The target was a polymerase beta nucleotidyltransferase domain-containing protein (possibly one domain of it) from candidate-phyla bacteria: MNKKPTIKQKDIQAIVKKIAENYKPEKIYLFGSFAWGKPTYDSDVDLFIIKQTNKDRLSRDIEVQRIIKGILPVDSLVYTPNEVESRLGLGDFFIQDIINKGKIIYERTT

The starting binder was a nanobody: QVQLVESGGGLVQAGGSLRLSCAASGSISDFYDIGWYRQAPGKQRELVAAIYGGRNIKYADSVKGRFTLSRDNAKNTVYLQMNSLKPEDTAVYYCNVNSDEEYWGQGTQVTVSS

The predicted pose of the binder on its target:
């Protein structure tokens, strides 16, 4: 089994730039170990992507993963703004943590 | 249309184990958010464990290390394995599926005696 390369903030910024340019989301949060924890050799990059869209969750994930092309091990979650508000209304502590503790690494200006 | 049926609740002594099941009657995408909430008498419903986007599993701090969420896609069923149960885990447990629409089960009672 080969060792994974060390993931650096520059690598994360580069992949986020590709997503921003090609998918055009509203906002991207970095969360998990690379945002508020201690990443290890095996850590995946956790991205929470807010995108206004009518496409289903599978289609959103496929589109993002196609842009990444496996360059980094990214776990992405793609919600619409309304879906974020709905989960916050349910007291979803995971979504709360992302919004409150996550790093905004991209935000579209209008 | 998705209907959710929880099972596996019951009365158990502290330190014991139960496995909750949530069987779906309709198709559930691997990319839906699926999880378990619970509500004790007089308290607000709280998230216990969920799988987000088919991969990202999260647990409330109060259950981490004791509960395990898993999924059997062939059976359209989600499980919550509950070990080392405490009286504080006493609640009605609800299955939740969240996609473009939100679905809830009827709930299953879990009672943990000291």
């Amino acid at each position: 089994m080969n060792k994974k390369p060390t993931i650096k903030q520059k690598d994360i910024q580069a992949i986020v730039k590709k997503i921003a340019e090609n998918y055009k989301p509203e906002k991207i949060y970095l969360f998990g170990s690379f945002a508020w924890g201690k990443p290890t050799y095996d850590s995946d990059v956790d991205l929470f992507i807010i995108k206004q869209t009518n496409k289903d969750r599978l289609s959103r994930d496929i589109e993002v993963q196609r842009i990444i092309k496996g360059i980094l091990p990214v776990d992405s979650l793609v919600y619409t703004p309304n879906e974020v508000e709905s989960r916050l209304g349910l007291g979803d502590f995971f979504i709360q943590d992302i919004i409150n503790k996550g790093k905004i690494i991209y935000e579209r200006t209008t | 249309q998705v209907q959710l049926v929880e099972s596996g609740g019951g009365l158990v002594q502290a330190g014991g184990s139960l496995r909750l099941s949530c069987a779906a009657s309709g198709s559930i995408s691997d990319f839906y958010d699926i999880g378990w909430y619970r509500q004790a008498p007089g308290k607000q419903r709280e998230l216990v464990a969920a799988i987000y986007g088919g991969r990202n599993i999260k647990y409330a701090d109060s259950v981490k290390g004791r509960f395990t969420l898993s999924r059997d896609n062939a059976k359209n069923t989600v499980y919550l394995q509950m070990n080392s149960l405490k009286p504080e885990d006493t609640a009605v447990y609800y299955c939740n599926v969240n996609s473009d629409e939100e679905y809830w089960g009827q709930g299953t009672q879990v009672t943990v005696s000291s």

The site spanned helices bearing the target's R57, L58, D61, R87, L90, F93, F94 and I95, strands bearing L77 and Y79, and a loop bearing D92, mixing charged groups with hydrophobic surface. Residues are numbered sequentially along each chain, not by an antibody scheme.

All structures were computed, and every verdict on binding rested on a predicted score for the interface, not a measurement. Each design was made from, and compared with, the best one so far, called the reference.

## Design 1: Y52->Q and N98->D

With Y52->Q in CDR2 and N98->D in CDR3, the design scored far below the reference. The binder's Y52 had nestled among the target's L77, D92, F94 and I95 and hydrogen-bonded to D92, while its N98 had touched the target's R87. The mutant could not be placed reliably, and neither mutation could be blamed separately.

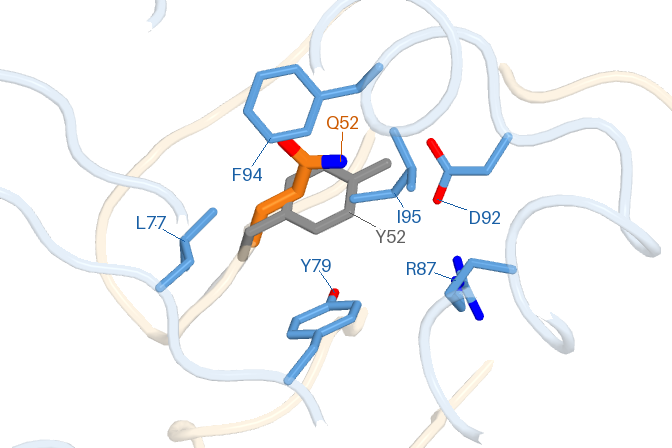
Y52->Q on the reference pose near the target's L77, D92, F94 and I95, with the old side chain gray, the new one orange and target residues blue. Dashes in these pictures mark polar contacts in a single prediction; the text goes by what most predictions agree on, which may be fewer bonds.

## Design 2: F31->L

F31->L in CDR1 left the score about level with the reference. The binder's phenylalanine had lain against the target's R57, L58 and D61, whereas leucine reached only L58. The ring's wider reach apparently added little. The mutation was not kept.

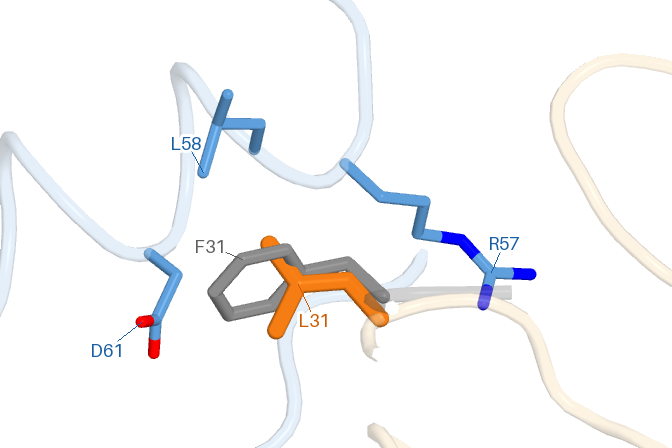
F31->L beside the target's R57, L58 and D61.

## Design 3: I34->G

The CDR1 mutation I34->G scored above the reference and was carried forward. Neither isoleucine nor glycine touched the target consistently, and the binder's N98 lost its contact with the target's R87, so the contacts did not explain the gain. Glycine may have let the loop settle differently.

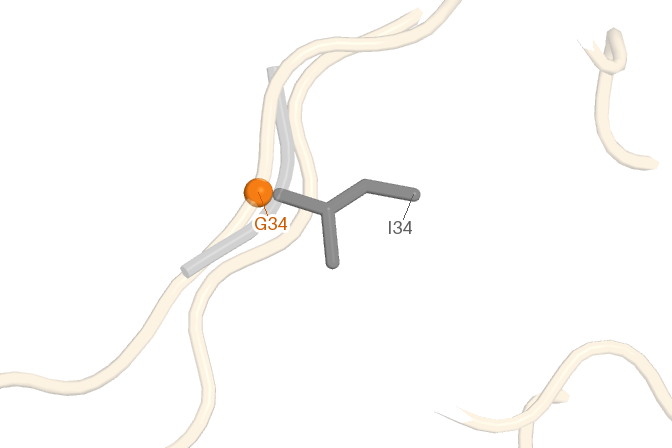
I34->G, with no target residue close enough to draw.

## Design 4: R55->T

R55->T in CDR2 put the design far below the reference. The arginine had formed a salt bridge with the target's D75, and with threonine the binder found no dependable placement. A short, neutral side chain presumably could not replace a long, positive one facing this carboxylate.

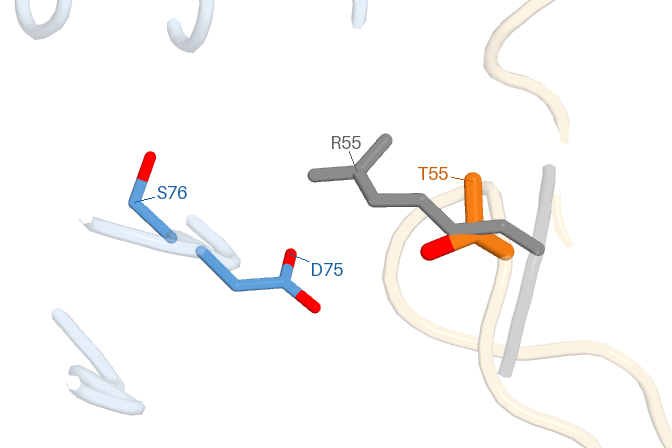
R55->T on the reference pose, near the target's D75 and S76.

## Design 5: R55->I and N96->R

Combining R55->I in CDR2 with N96->R in CDR3 gave a score far below the reference. Isoleucine could not preserve the salt bridge to the target's D75. The binder's N96 had hydrogen-bonded to the target's R87, where a second arginine risked repulsion. Either could have contributed, but the predicted complex was too uncertain to show new contacts.

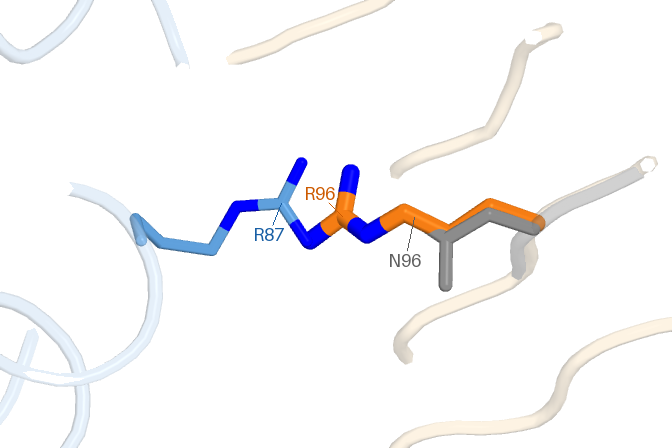
N96->R on the reference pose, next to the target's R87.

## Design 6: N56->R

With N56->R in CDR2, the design scored above the reference and replaced it. Asparagine had offered a hydrogen bond to the target's D75. Arginine formed salt bridges with the target's D46 and D75 and rested against its F31 and F94.

Arginine suits such a spot because its flat, charged tip can pair with carboxylates and lie against aromatic rings. These gains seemingly outweighed the loss of a backbone hydrogen bond from the binder's S99 to the target's R57.

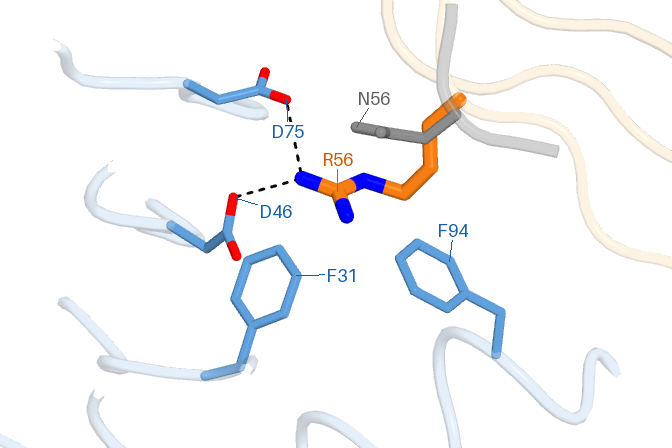
N56->R among the target's F31, D46, D75 and F94.

## Design 7: Y32->M and R55->M

Y32->M in CDR1 and R55->M in CDR2 together scored far below the reference. The tyrosine had leaned on the target's R57 and L58 and hydrogen-bonded to D61, and the arginine had paired with the target's D75. Neither methionine made a lasting contact. Losing the charge at position 55 fitted the earlier results there, leaving the tyrosine's share unknown.

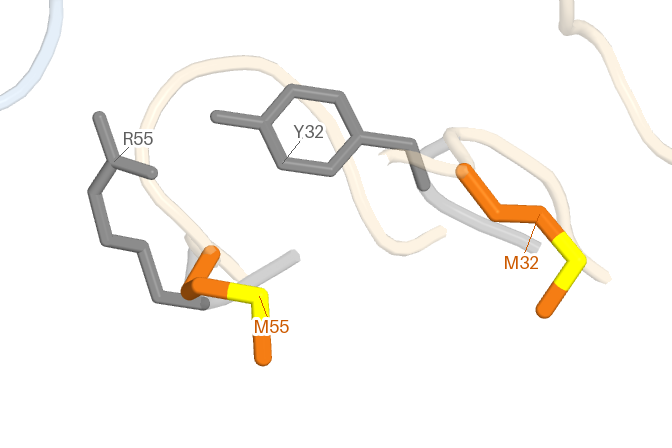
Y32->M and R55->M, with the old binder laid onto the new pose and no target residue near enough to draw.

## Design 8: N98->L

N98->L in CDR3 scored on a par with the reference. Asparagine by now touched the target's R57. Leucine did too, adding a backbone hydrogen bond to it and contacts with the target's Y79 and E83. The position evidently had room for a hydrophobic group, but the extra contacts brought no clear benefit, and asparagine stayed.

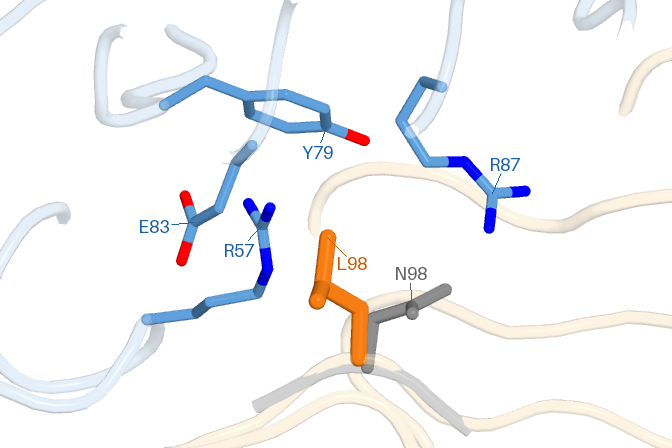
N98->L near the target's R57, Y79, E83 and R87.

## Design 9: Y52->G

The score fell far below the reference with Y52->G in CDR2. Glycine removed both the ring that had covered the target's L77, F94 and I95 and the hydrogen bond to its D92, and no convincing complex emerged. As a lone mutation, it pointed to the tyrosine as an anchor.

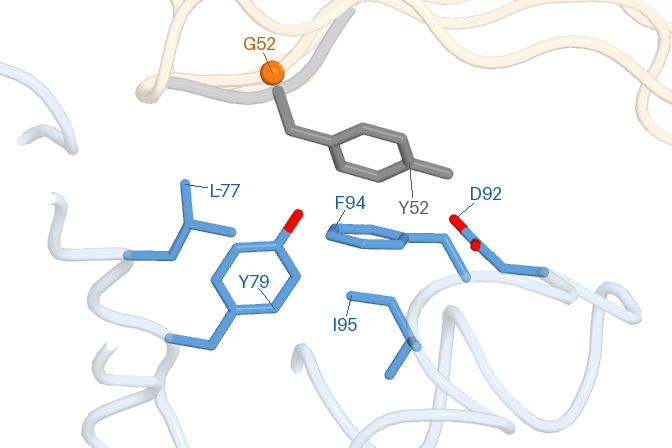
Y52->G on the reference pose, facing the target's L77, Y79, D92, F94 and I95.

## Design 10: D33->E

D33->E in CDR1 made no appreciable difference to the score. Like aspartate, glutamate lay against the target's R57, formed a salt bridge with it and hydrogen-bonded to the target's Y79, which it also pressed against. The carboxylate seemed to matter more than the length of its tether. Aspartate was retained.

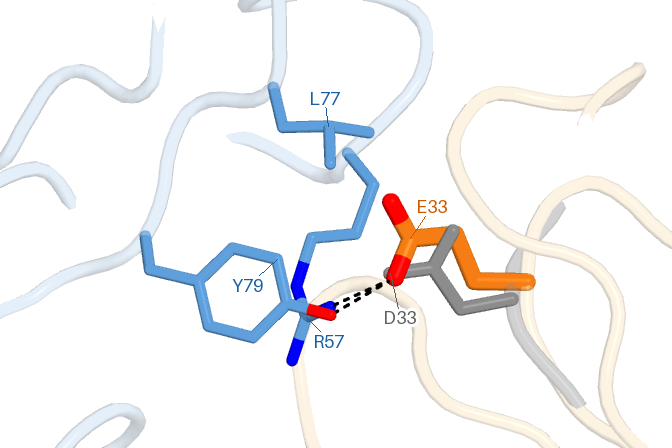
D33->E beside the target's R57, L77 and Y79.

## Design 11: Y52->L and G53->N

The neighboring CDR2 mutations Y52->L and G53->N scored far below the reference. Leucine was hydrophobic but could not supply tyrosine's hydrogen bond to the target's D92, and asparagine added bulk where glycine had only grazed the target's L77. The binder's position became uncertain, and the two effects could not be separated.

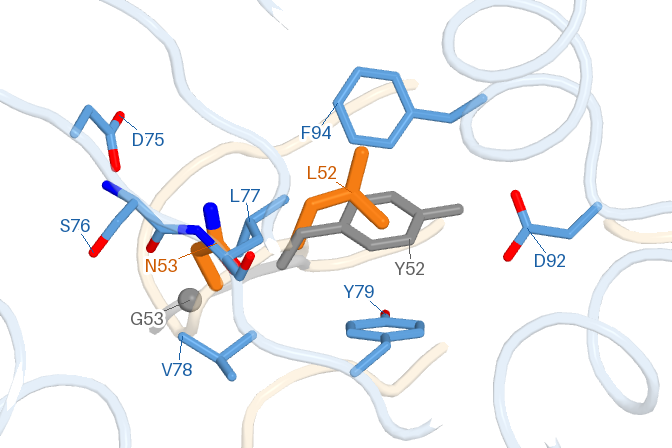
Y52->L and G53->N on the reference pose, near the target's D75, L77, Y79, D92 and F94.

## Design 12: D33->N and Y52->M

A design carrying D33->N in CDR1 and Y52->M in CDR2 came in far below the reference. Asparagine lacked the charge that had paired with the target's R57, and methionine lacked the ring and hydroxyl that had engaged the target's patch around D92 and F94. No trustworthy arrangement was predicted, and either loss might have sufficed.

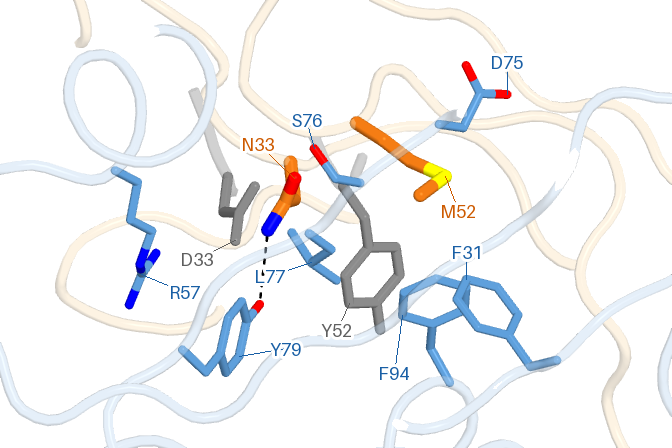
D33->N and Y52->M, with the target's R57, L77, Y79 and F94.

## Design 13: Y52->W and G53->H

Y52->W with G53->H, both in CDR2, scored far below the reference. Two bulky side chains replaced the tyrosine bonded to the target's D92 and the glycine skimming its L77, and the binder had no well-defined placement. Crowding was plausible, although the pairing left open whether tryptophan alone would have been tolerated.

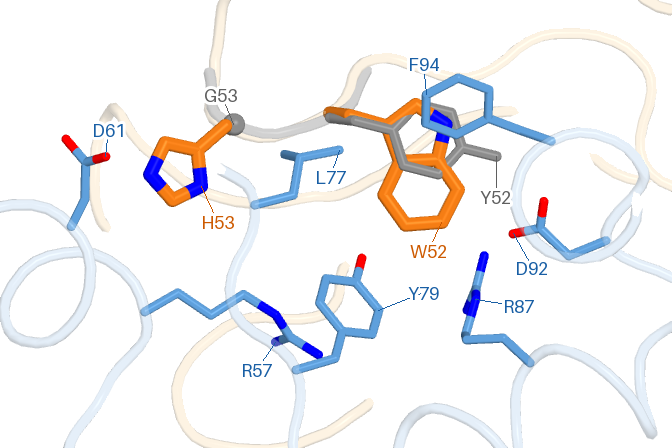
Y52->W and G53->H, with the target's L77, Y79, D92 and F94.

## Design 14: Y52->N

On its own, Y52->N in CDR2 dropped the score far below the reference. Asparagine hydrogen-bonded to the target's D92 and Y79 and still touched F94, but gave up tyrosine's contacts with L77 and I95. Elsewhere, the binder's K58 gained a salt bridge with the target's D97, while the binder's E102 lost its hydrogen bond to the target's S86 and its salt bridge with R87. Hydrogen bonding apparently could not substitute for the ring's broad coverage.

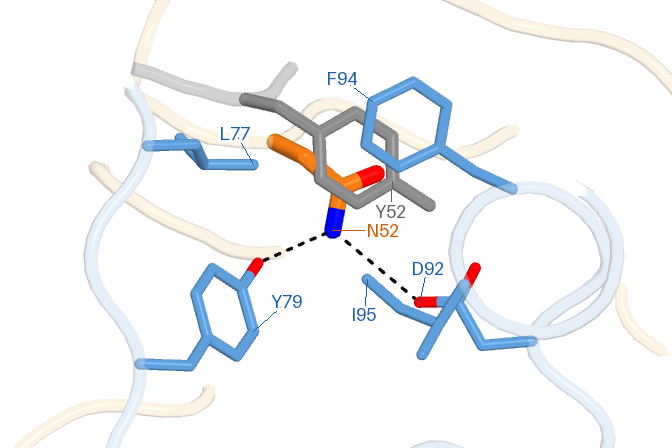
Y52->N among the target's L77, Y79, D92, F94 and I95.

## Design 15: D30->N and N98->W

D30->N in CDR1 and N98->W in CDR3 lifted the score above the reference, and both were carried forward. Position 30 had no persistent target contact before or after. At position 98, where asparagine had simply touched the target's R57, tryptophan made a backbone hydrogen bond to R57, hydrogen-bonded to the target's Y79 and lay against Y79 and R87. The binder's Y37 also gained a hydrogen bond to the backbone of the target's L90.

An indole offers a broad face for tyrosine and arginine as well as a hydrogen-bond donor, which might explain the contrast with leucine. Still, tryptophan was never tried alone, so the credit belonged to the pair.

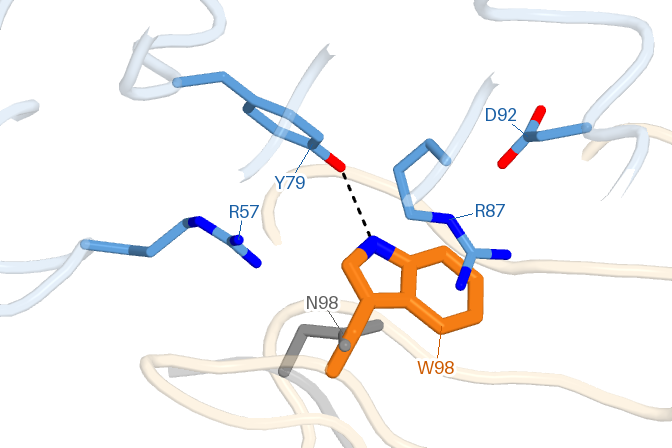
N98->W near the target's R57, Y79, R87 and D92.

## Design 16: D33->G

D33->G in CDR1 scored far below the reference. Without aspartate's salt bridge to the target's R57 and hydrogen bond to its Y79, the binder could not be positioned with confidence. Since glutamate had been tolerated, the missing carboxylate was the likely cause.

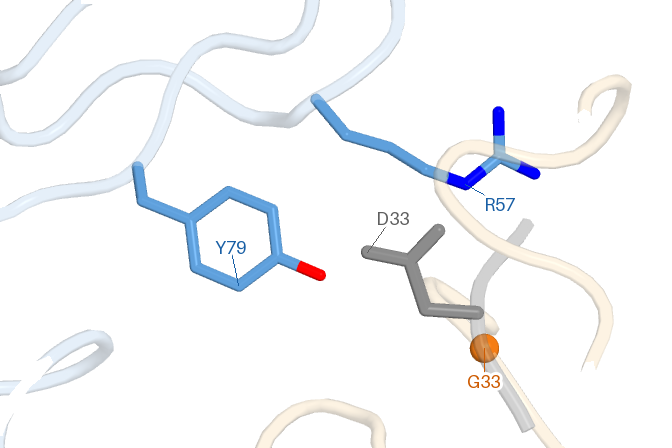
D33->G beside the target's R57 and Y79.

## Design 17: Y59->S

The score was essentially unchanged by Y59->S in CDR2. Tyrosine and serine alike only brushed the target's F93, suggesting that this ring contributed little to the interface. The mutation was not adopted.

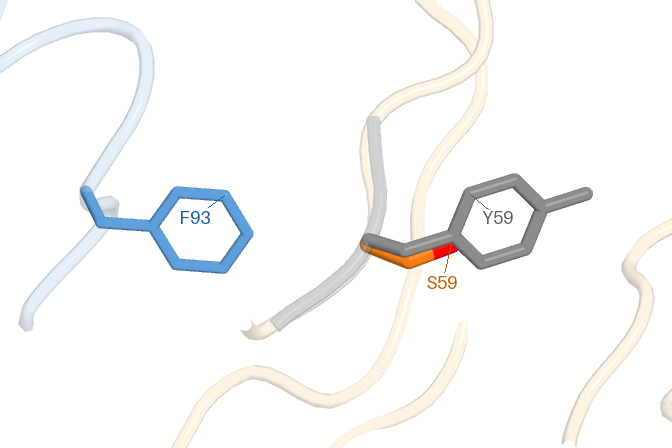
Y59->S near the target's F93.

## Design 18: Y52->V

Y52->V in CDR2 left the design far below the reference, with no reliable bound arrangement. Valine was probably too short to span the target's L77, F94 and I95 as tyrosine had, and its side chain could not hydrogen-bond to the target's D92.

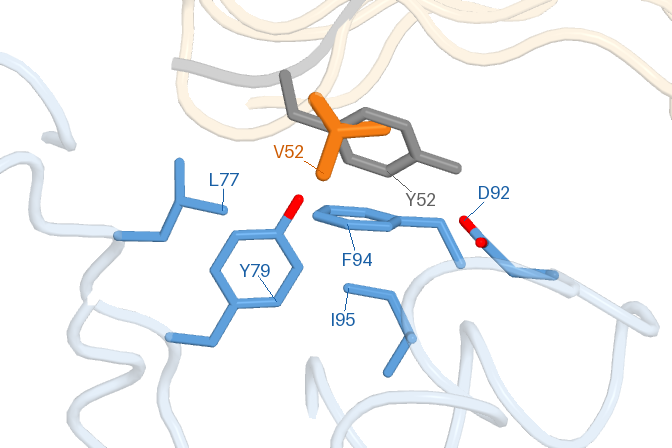
Y52->V on the reference pose, facing the target's L77, Y79, D92, F94 and I95.

## The resulting complex

Design 15 was the best overall, carrying D30->N, I34->G, N56->R and N98->W. It scored far above the starting nanobody, and its interface was predicted with confidence.

Its sequence was: QVQLVESGGGLVQAGGSLRLSCAASGSISNFYDGGWYRQAPGKQRELVAAIYGGRRIKYADSVKGRFTLSRDNAKNTVYLQMNSLKPEDTAVYYCNVWSDEEYWGQGTQVTVSS

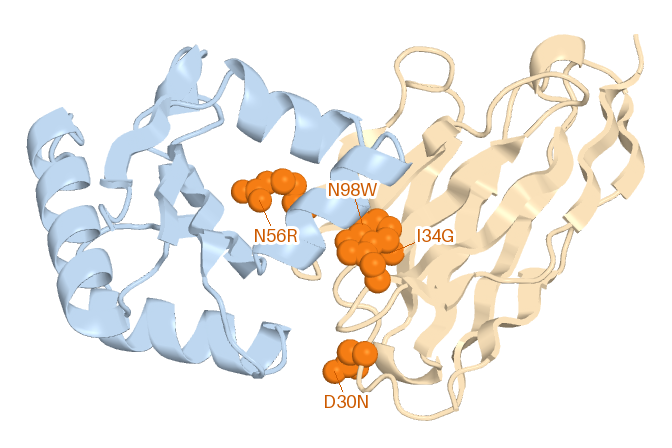
The whole final complex, with the target pale blue, the binder pale orange and side chains that differ from the start as orange spheres.

## What the target asked of a binder

The predictions favored tyrosine at binder position 52, covering the target's L77, F94 and I95 while hydrogen-bonding to D92. They also favored complementary charges: an acidic side chain at 33 for the target's R57 and Y79, and arginine at 56 for its D46 and D75. Arginine at 55 appeared worth keeping, although its salt bridge was not among the final model's steady contacts. Tryptophan at 98 was favored in combination with asparagine at 30, and glycine at 34 helped for reasons the contacts did not reveal.

Around these, the binder's Y32 met the target's R57 and L58. Its Y37, N96 and E102 gave the target's R87 polar partners, while its L47, K58, A60 and W104 covered the stretch from L90 to F94. None of these supporting positions was mutated alone.

Binder positions 31 and 59 tolerated the smaller side chains tried. The changes to avoid, by prediction, were replacing Y52 or stripping the charge from 33 or 55. Enlarging G53 and placing arginine at 96 remained suspect, having appeared only alongside other mutations.